Mutating a minibinder against an SRPBCC domain-containing protein

The target is an SRPBCC domain-containing protein from a Porphyromonadaceae bacterium.

Target sequence: MSVMIRKEIKSEVIIHATPKIVWEHLINFEKYKEWNPFILSISGSLAKSAKMEVEIKPPNAKPMKFRPTIITVDEGKEIRWIGRLFIKGLFDGEHYFKLVKEGDTTRFIQGEIFSGILVPFMKTMIERNTLAGFQEMNLKLKKRVELSVCE

Starting binder sequence: EEMSEEKKEAMKALKKRLRKIGSPELIRKLIAFFIRPQNDSGDEEEKKVIEVLLAVLMELLEEFEEEEEEEE

All structures and binding changes described here are computational predictions, not laboratory observations.

Step 1 makes the mutations L26T, F34I and R36E in the starting binder, our baseline. Predicted binding is far weaker, with no reliable bound structure. In the baseline, L26 rests on target F86 and I87, F34 on target L118 and M122, and R36 only grazes target A61. Shrinking two hydrophobic side chains is a plausible cause.

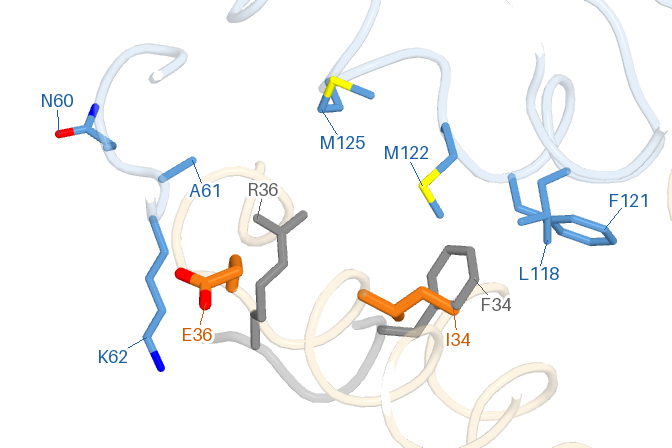
F34I and R36E near target A61, L118 and M122, with old side chains gray, new ones orange and target residues blue. Here and below, any dashes link polar atoms that lie close in one sampled model; only those that persist from model to model count as bonds in the text.

Step 2 tries R17N, I21T and L30M, which seem inconsequential for predicted binding, so the baseline stays. N17 keeps target I117 but loses arginine's hydrogen bond to the target K88 backbone, and T21 barely reaches target I87. M30 holds target F86 and L90 and adds L118, which may offset those losses.

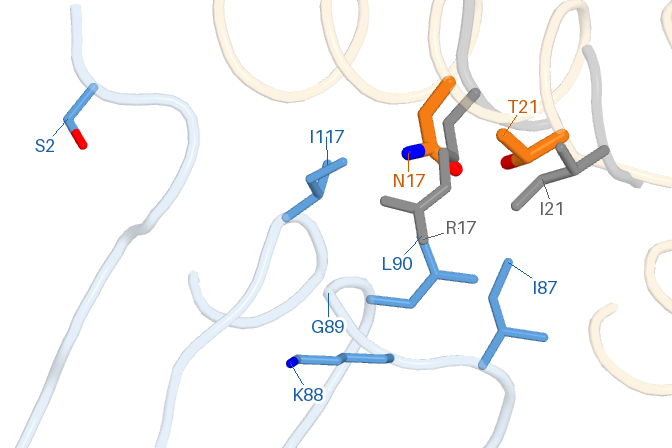
R17N and I21T beside target I87, K88 and I117.

Step 3 combines R17Y, L26W and F33I. The variant is predicted to perform far worse than the baseline and cannot be placed with confidence. Binder F33 had lain against target L85, F86 and M122. Isoleucine may cover that patch poorly, or tryptophan may crowd the space L26 filled.

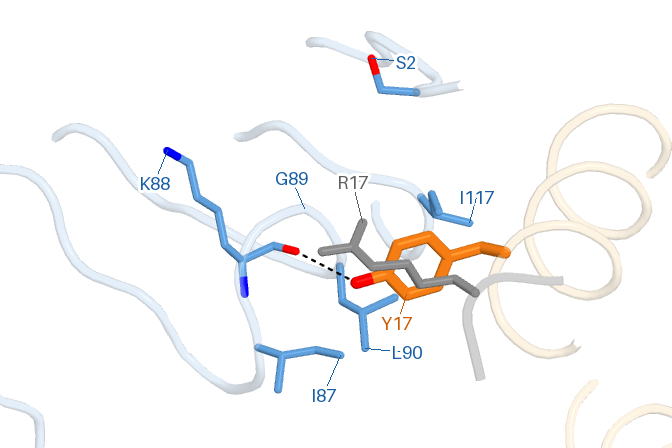
R17Y near target K88, L90 and I117.

Step 4 brings E6S, L14Q and F33I. The complex is expected to bind far less tightly, and its geometry is uncertain. E6 had touched target I5 and P120, and L14 target I117 and L118. A polar glutamine probably suits that oily pair badly, though the ring at binder position 33 is also gone.

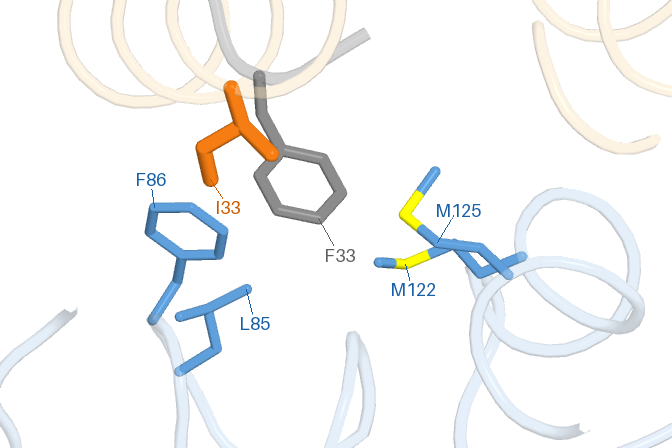
F33I facing target L85, F86, M122 and M125.

Step 5 introduces A13Y, R17Y and I50Y. Computed binding strength is lower than the baseline's. Y13 keeps target V3 and I117, while Y17 retains the bond to target K88 and adds L90. Y50 only skims target F121, where isoleucine had packed. That may matter, but with contacts gained elsewhere, the cause is unclear.

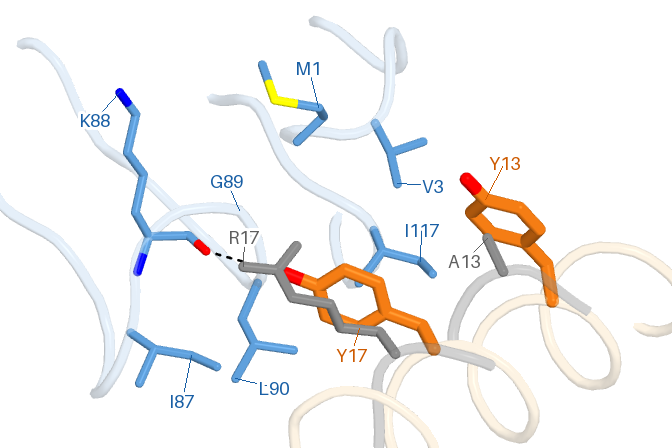
R17Y and A13Y near target V3, K88, L90 and I117.

Step 6 tests A13L, L30E and F33L, which seem strongly unfavorable to predicted binding. No dependable complex emerges. L30 had nestled against target F86 and L90, and burying a charged glutamate there would probably be costly, since it must shed water without gaining an opposite charge.

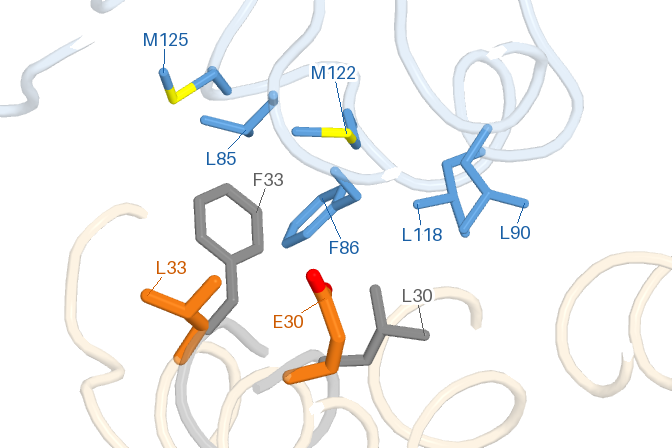
L30E and F33L overlaid on the baseline pose, near target F86, L90 and M122.

Step 7 makes A13H, L14P and D43E, and the variant performs far worse in the model. The binder shifts: H13 has no stable partner, P14 meets target F121 instead of I117 and L118, and binder E6 and K7 leave target P120. E43 just brushes target T124. Proline lacks a backbone hydrogen-bond donor and may distort the first helix.

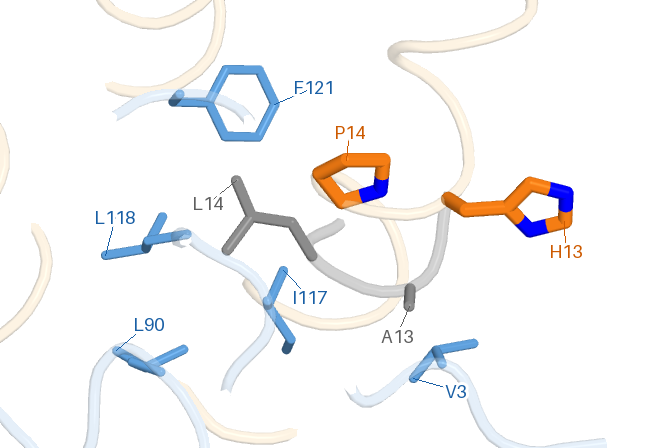
L14P and A13H near target V3, I117, L118 and F121.

Step 8 tries L14V, I21M and L26A. The modelled complex binds far less tightly. V14 keeps target I117 but loses L118, A26 loses target F86, and both M21 and A26 barely reach target I87. All remain nonpolar, which suggests that length and shape matter as well.

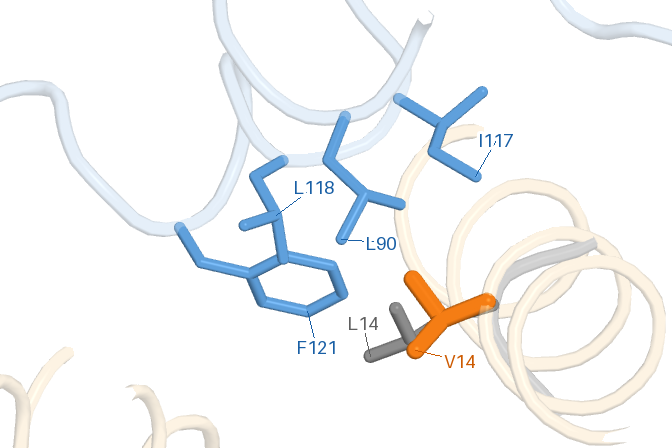
L14V beside target I117 and L118.

Step 9 combines E6D, I21K and D43A. Predicted binding is about level with the baseline, which is kept. D6 lets go of target I5 and P120, K21 only grazes target I87, and binder position 43 has no lasting contact either way. The lost packing therefore looks peripheral.

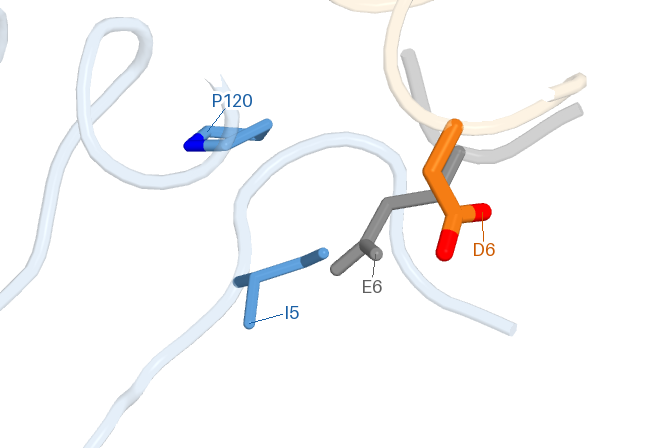
E6D near target I5 and P120.

Step 10 introduces E9R, M11A and F34M, which the model finds highly unfavorable to binding, leaving no trustworthy pose. E9 had no regular partner, but M11 lay on target F121 and F34 on target L118 and M122. Losing bulk at one and a rigid ring at the other likely weakens this nonpolar seam.

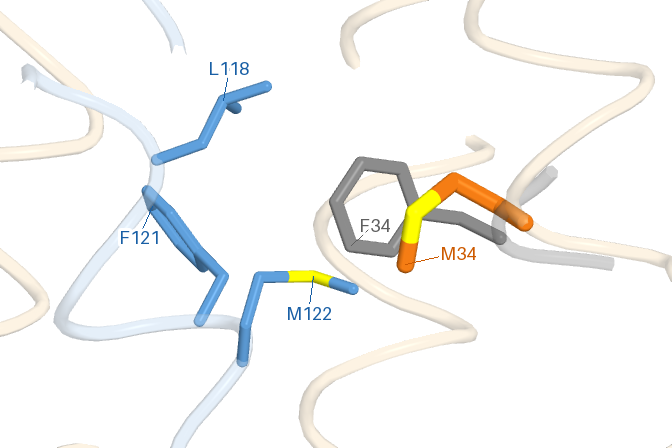
F34M beside target L118, F121 and M122.

Step 11 brings A10V, R17E and F33M. The variant is predicted to fare far worse, and its placement is unresolved. A10 had fitted against target P120 and F121, where valine may be too bulky. Glutamate's side chain cannot donate arginine's hydrogen bond to target K88, and M33 gives up an aromatic face. Any of these could contribute.

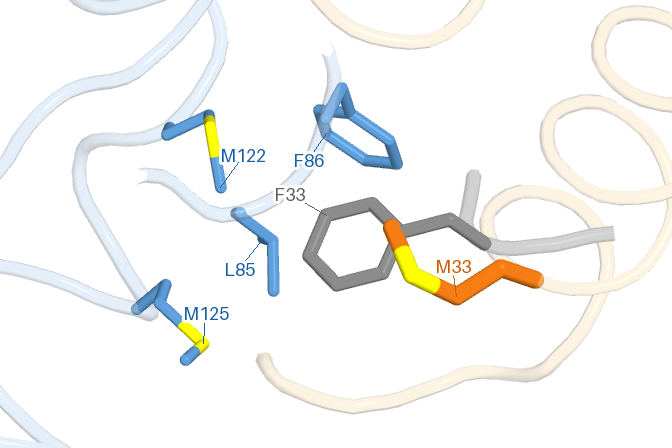
F33M overlaid on the baseline pose, near target L85, F86 and M122.

Step 12 tests A13L, R17N and F33L. The complex is expected to bind less tightly. L13 keeps alanine's partners, N17 loses the bond to target K88, and L33 holds target F86 and M122 but drops L85. Since R17N was tolerated in step 2, suspicion falls more on the other two mutations.

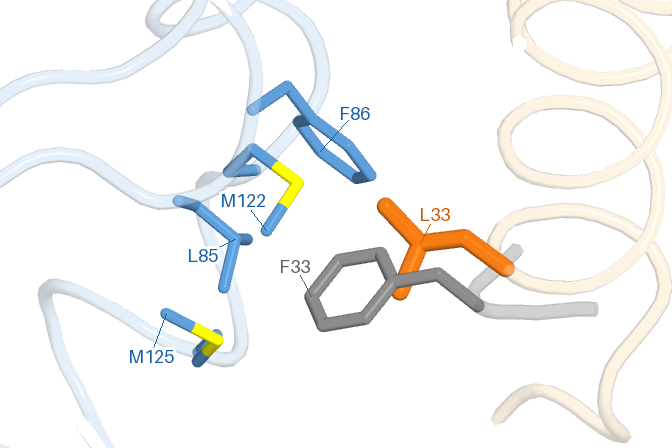
F33L facing target L85, F86 and M122.

Step 13 makes E6Y, L26V and F33M. Modelled binding strength is far below the baseline's. Y6 and M33 keep their predecessors' partners, but V26 makes only glancing contact with target F86, I87 and L90. Looser packing there may be responsible, though methionine could also touch the same residues as phenylalanine while fitting them less well.

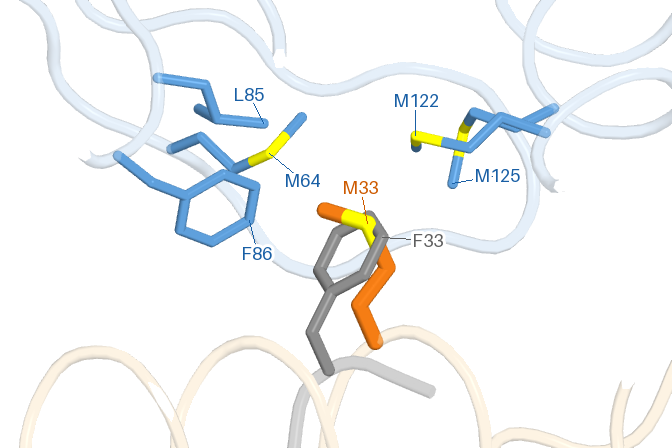
F33M among target M64, L85, F86 and M122.

Step 14 tries K7Q, R36Q and D40E, which seem favorable to predicted binding and give a new baseline. Q7 keeps lysine's packing on target P120 and F121 and adds a hydrogen bond to the P120 backbone, a natural job for an amide. Q36 grazes target K62 instead of A61, and E40 has no steady partner. Elsewhere, binder E46 gains a bond to the target K123 backbone and binder Q38 meets target A61, while binder I50 leaves target F121. The added hydrogen bonds plausibly help, but no single mutation can be credited.

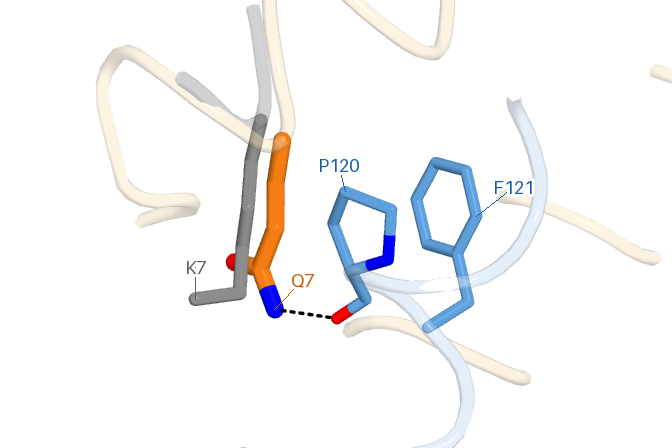
K7Q beside target P120 and F121.

Step 15 combines E6P, K12S and L14K. The variant is predicted to perform far worse than the new baseline, with no convincing bound arrangement. K12 had no lasting target contact. More likely culprits are the charge replacing L14 against target I117 and L118, and the proline in the first helix.

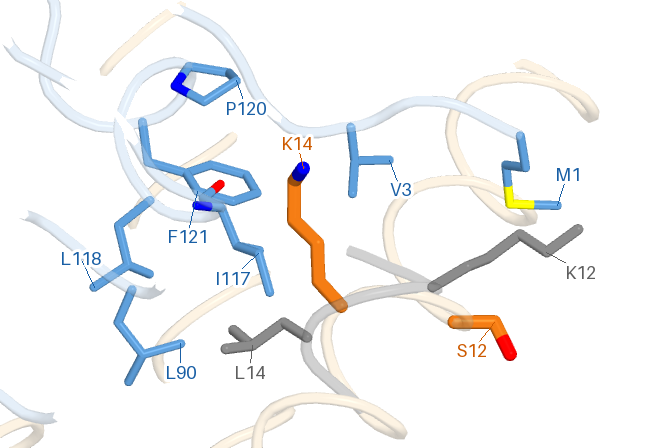
L14K and K12S overlaid on the baseline pose, near target V3, I117 and L118.

Step 16 introduces K29M, F33L and F34A. The computed complex binds far less tightly and has no settled pose. K29 only brushed target F86, but the two phenylalanines together covered target L85, F86, L118, M122 and M125. Removing both rings probably hollows out the interface.

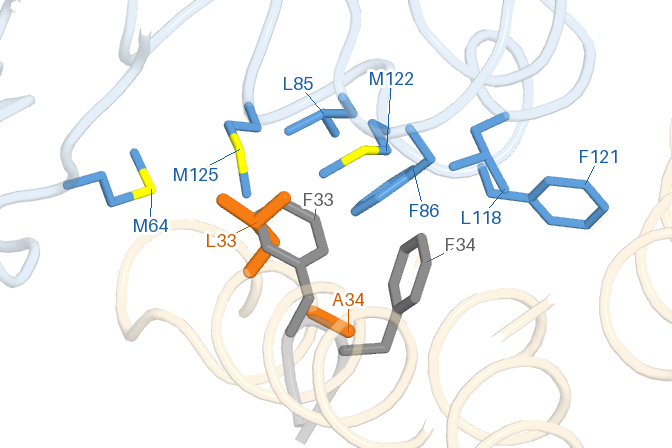
F33L and F34A near target L85, F86, L118, M122 and M125.

Step 17 tests K16R, P37V and G42D. Predicted binding strength is higher, and this variant becomes the baseline. Where glycine barely met target T124, D42 forms a salt bridge from the binder's loop to target R128. V37 lightly touches target F121, and R16 has no stable contact. Binder F34 now reaches target F121, and binder E40 packs against target A61 and bonds to the K62 backbone, while binder L26 and Q38 lose target L90 and A61, respectively. The charge pair may help, as may removing a proline from the second helix.

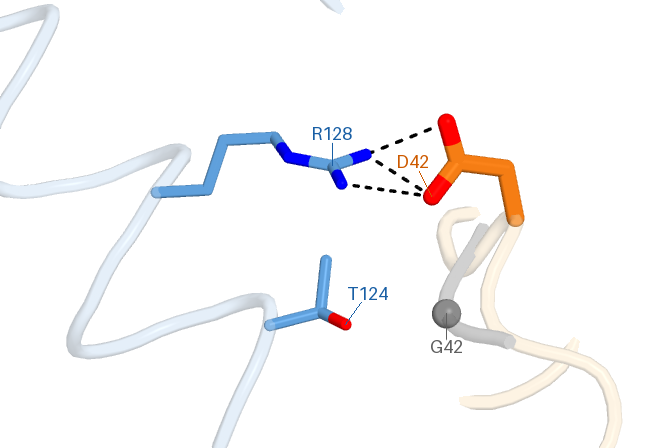
G42D near target T124 and R128.

Step 18 brings Q7V, L26I and L53F, which seem strongly unfavorable to predicted binding. V7 loses both the hydrogen bond and the packing with target P120. I26 loses target F86 and barely reaches I87, and binder L30 leaves target L90. F53 adds target L118 alongside F121, apparently too little to compensate.

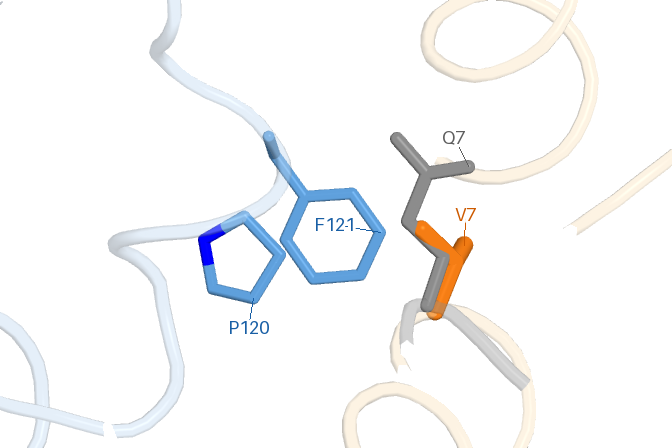
Q7V beside target P120 and F121.

Step 19 makes R17M, V37L and D42T. In the model, the variant performs about on par with the baseline and is not carried forward. M17 trades the bond to target K88 for packing on I87, G89 and L90, and L37 settles against target M122 and M125. T42 replaces the salt bridge to target R128 with a hydrogen bond. Extra packing may balance the weaker polar interactions.

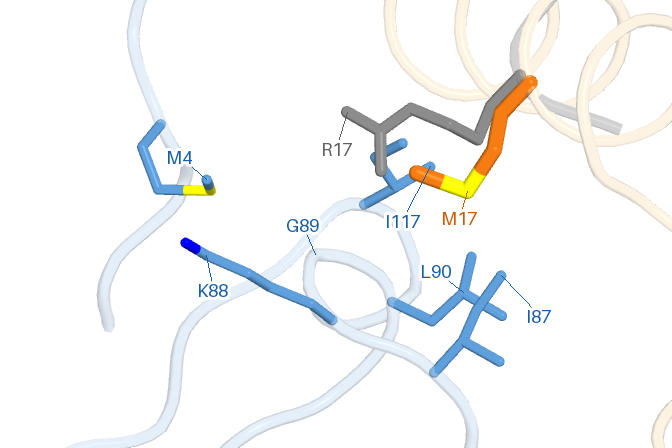
R17M among target I87, K88, G89, L90 and I117.

The best design overall comes from step 17. It carries K7Q, K16R, R36Q, P37V, D40E and G42D, and is predicted to bind far better than the start, with a confidently modelled interface.

Final binder sequence: EEMSEEQKEAMKALKRRLRKIGSPELIRKLIAFFIQVQNESDDEEEKKVIEVLLAVLMELLEEFEEEEEEEE

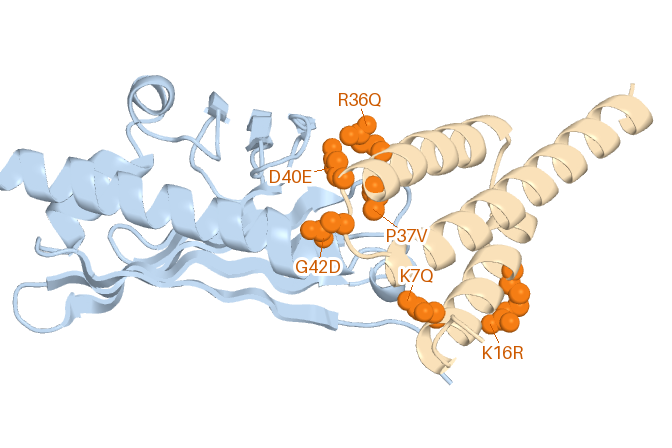
The final complex, with the target pale blue, the binder pale orange and side chains that differ from the start as orange spheres.

The predictions favor a closely fitted hydrophobic core over two target stretches, L85 to L90 and I117 to M125. On the binder, that means leucines at 14 and 26, phenylalanines at 33 and 34, and a nonpolar residue such as leucine or methionine at 30, with A10, M11, V49 and L53 gathered around target F121. Every variant that alters binder position 14, 26, 33 or 34 fares worse, although always with other mutations present.

Around that core, the predictions favor polar partners: glutamine at binder position 7 for the target P120 backbone, glutamate at 40 for the target K62 backbone, glutamate at 46 for target T124 and the K123 backbone, and aspartate, or perhaps threonine, at 42 for target R128. Valine or leucine appears suitable at binder position 37, while 6, 17 and 21 tolerate some variation. The changes to avoid appear to be charged or polar residues in the core, proline in the first helix, and smaller or reshaped replacements for the core leucines at 14 and 26 and the two phenylalanines, however conservative they look.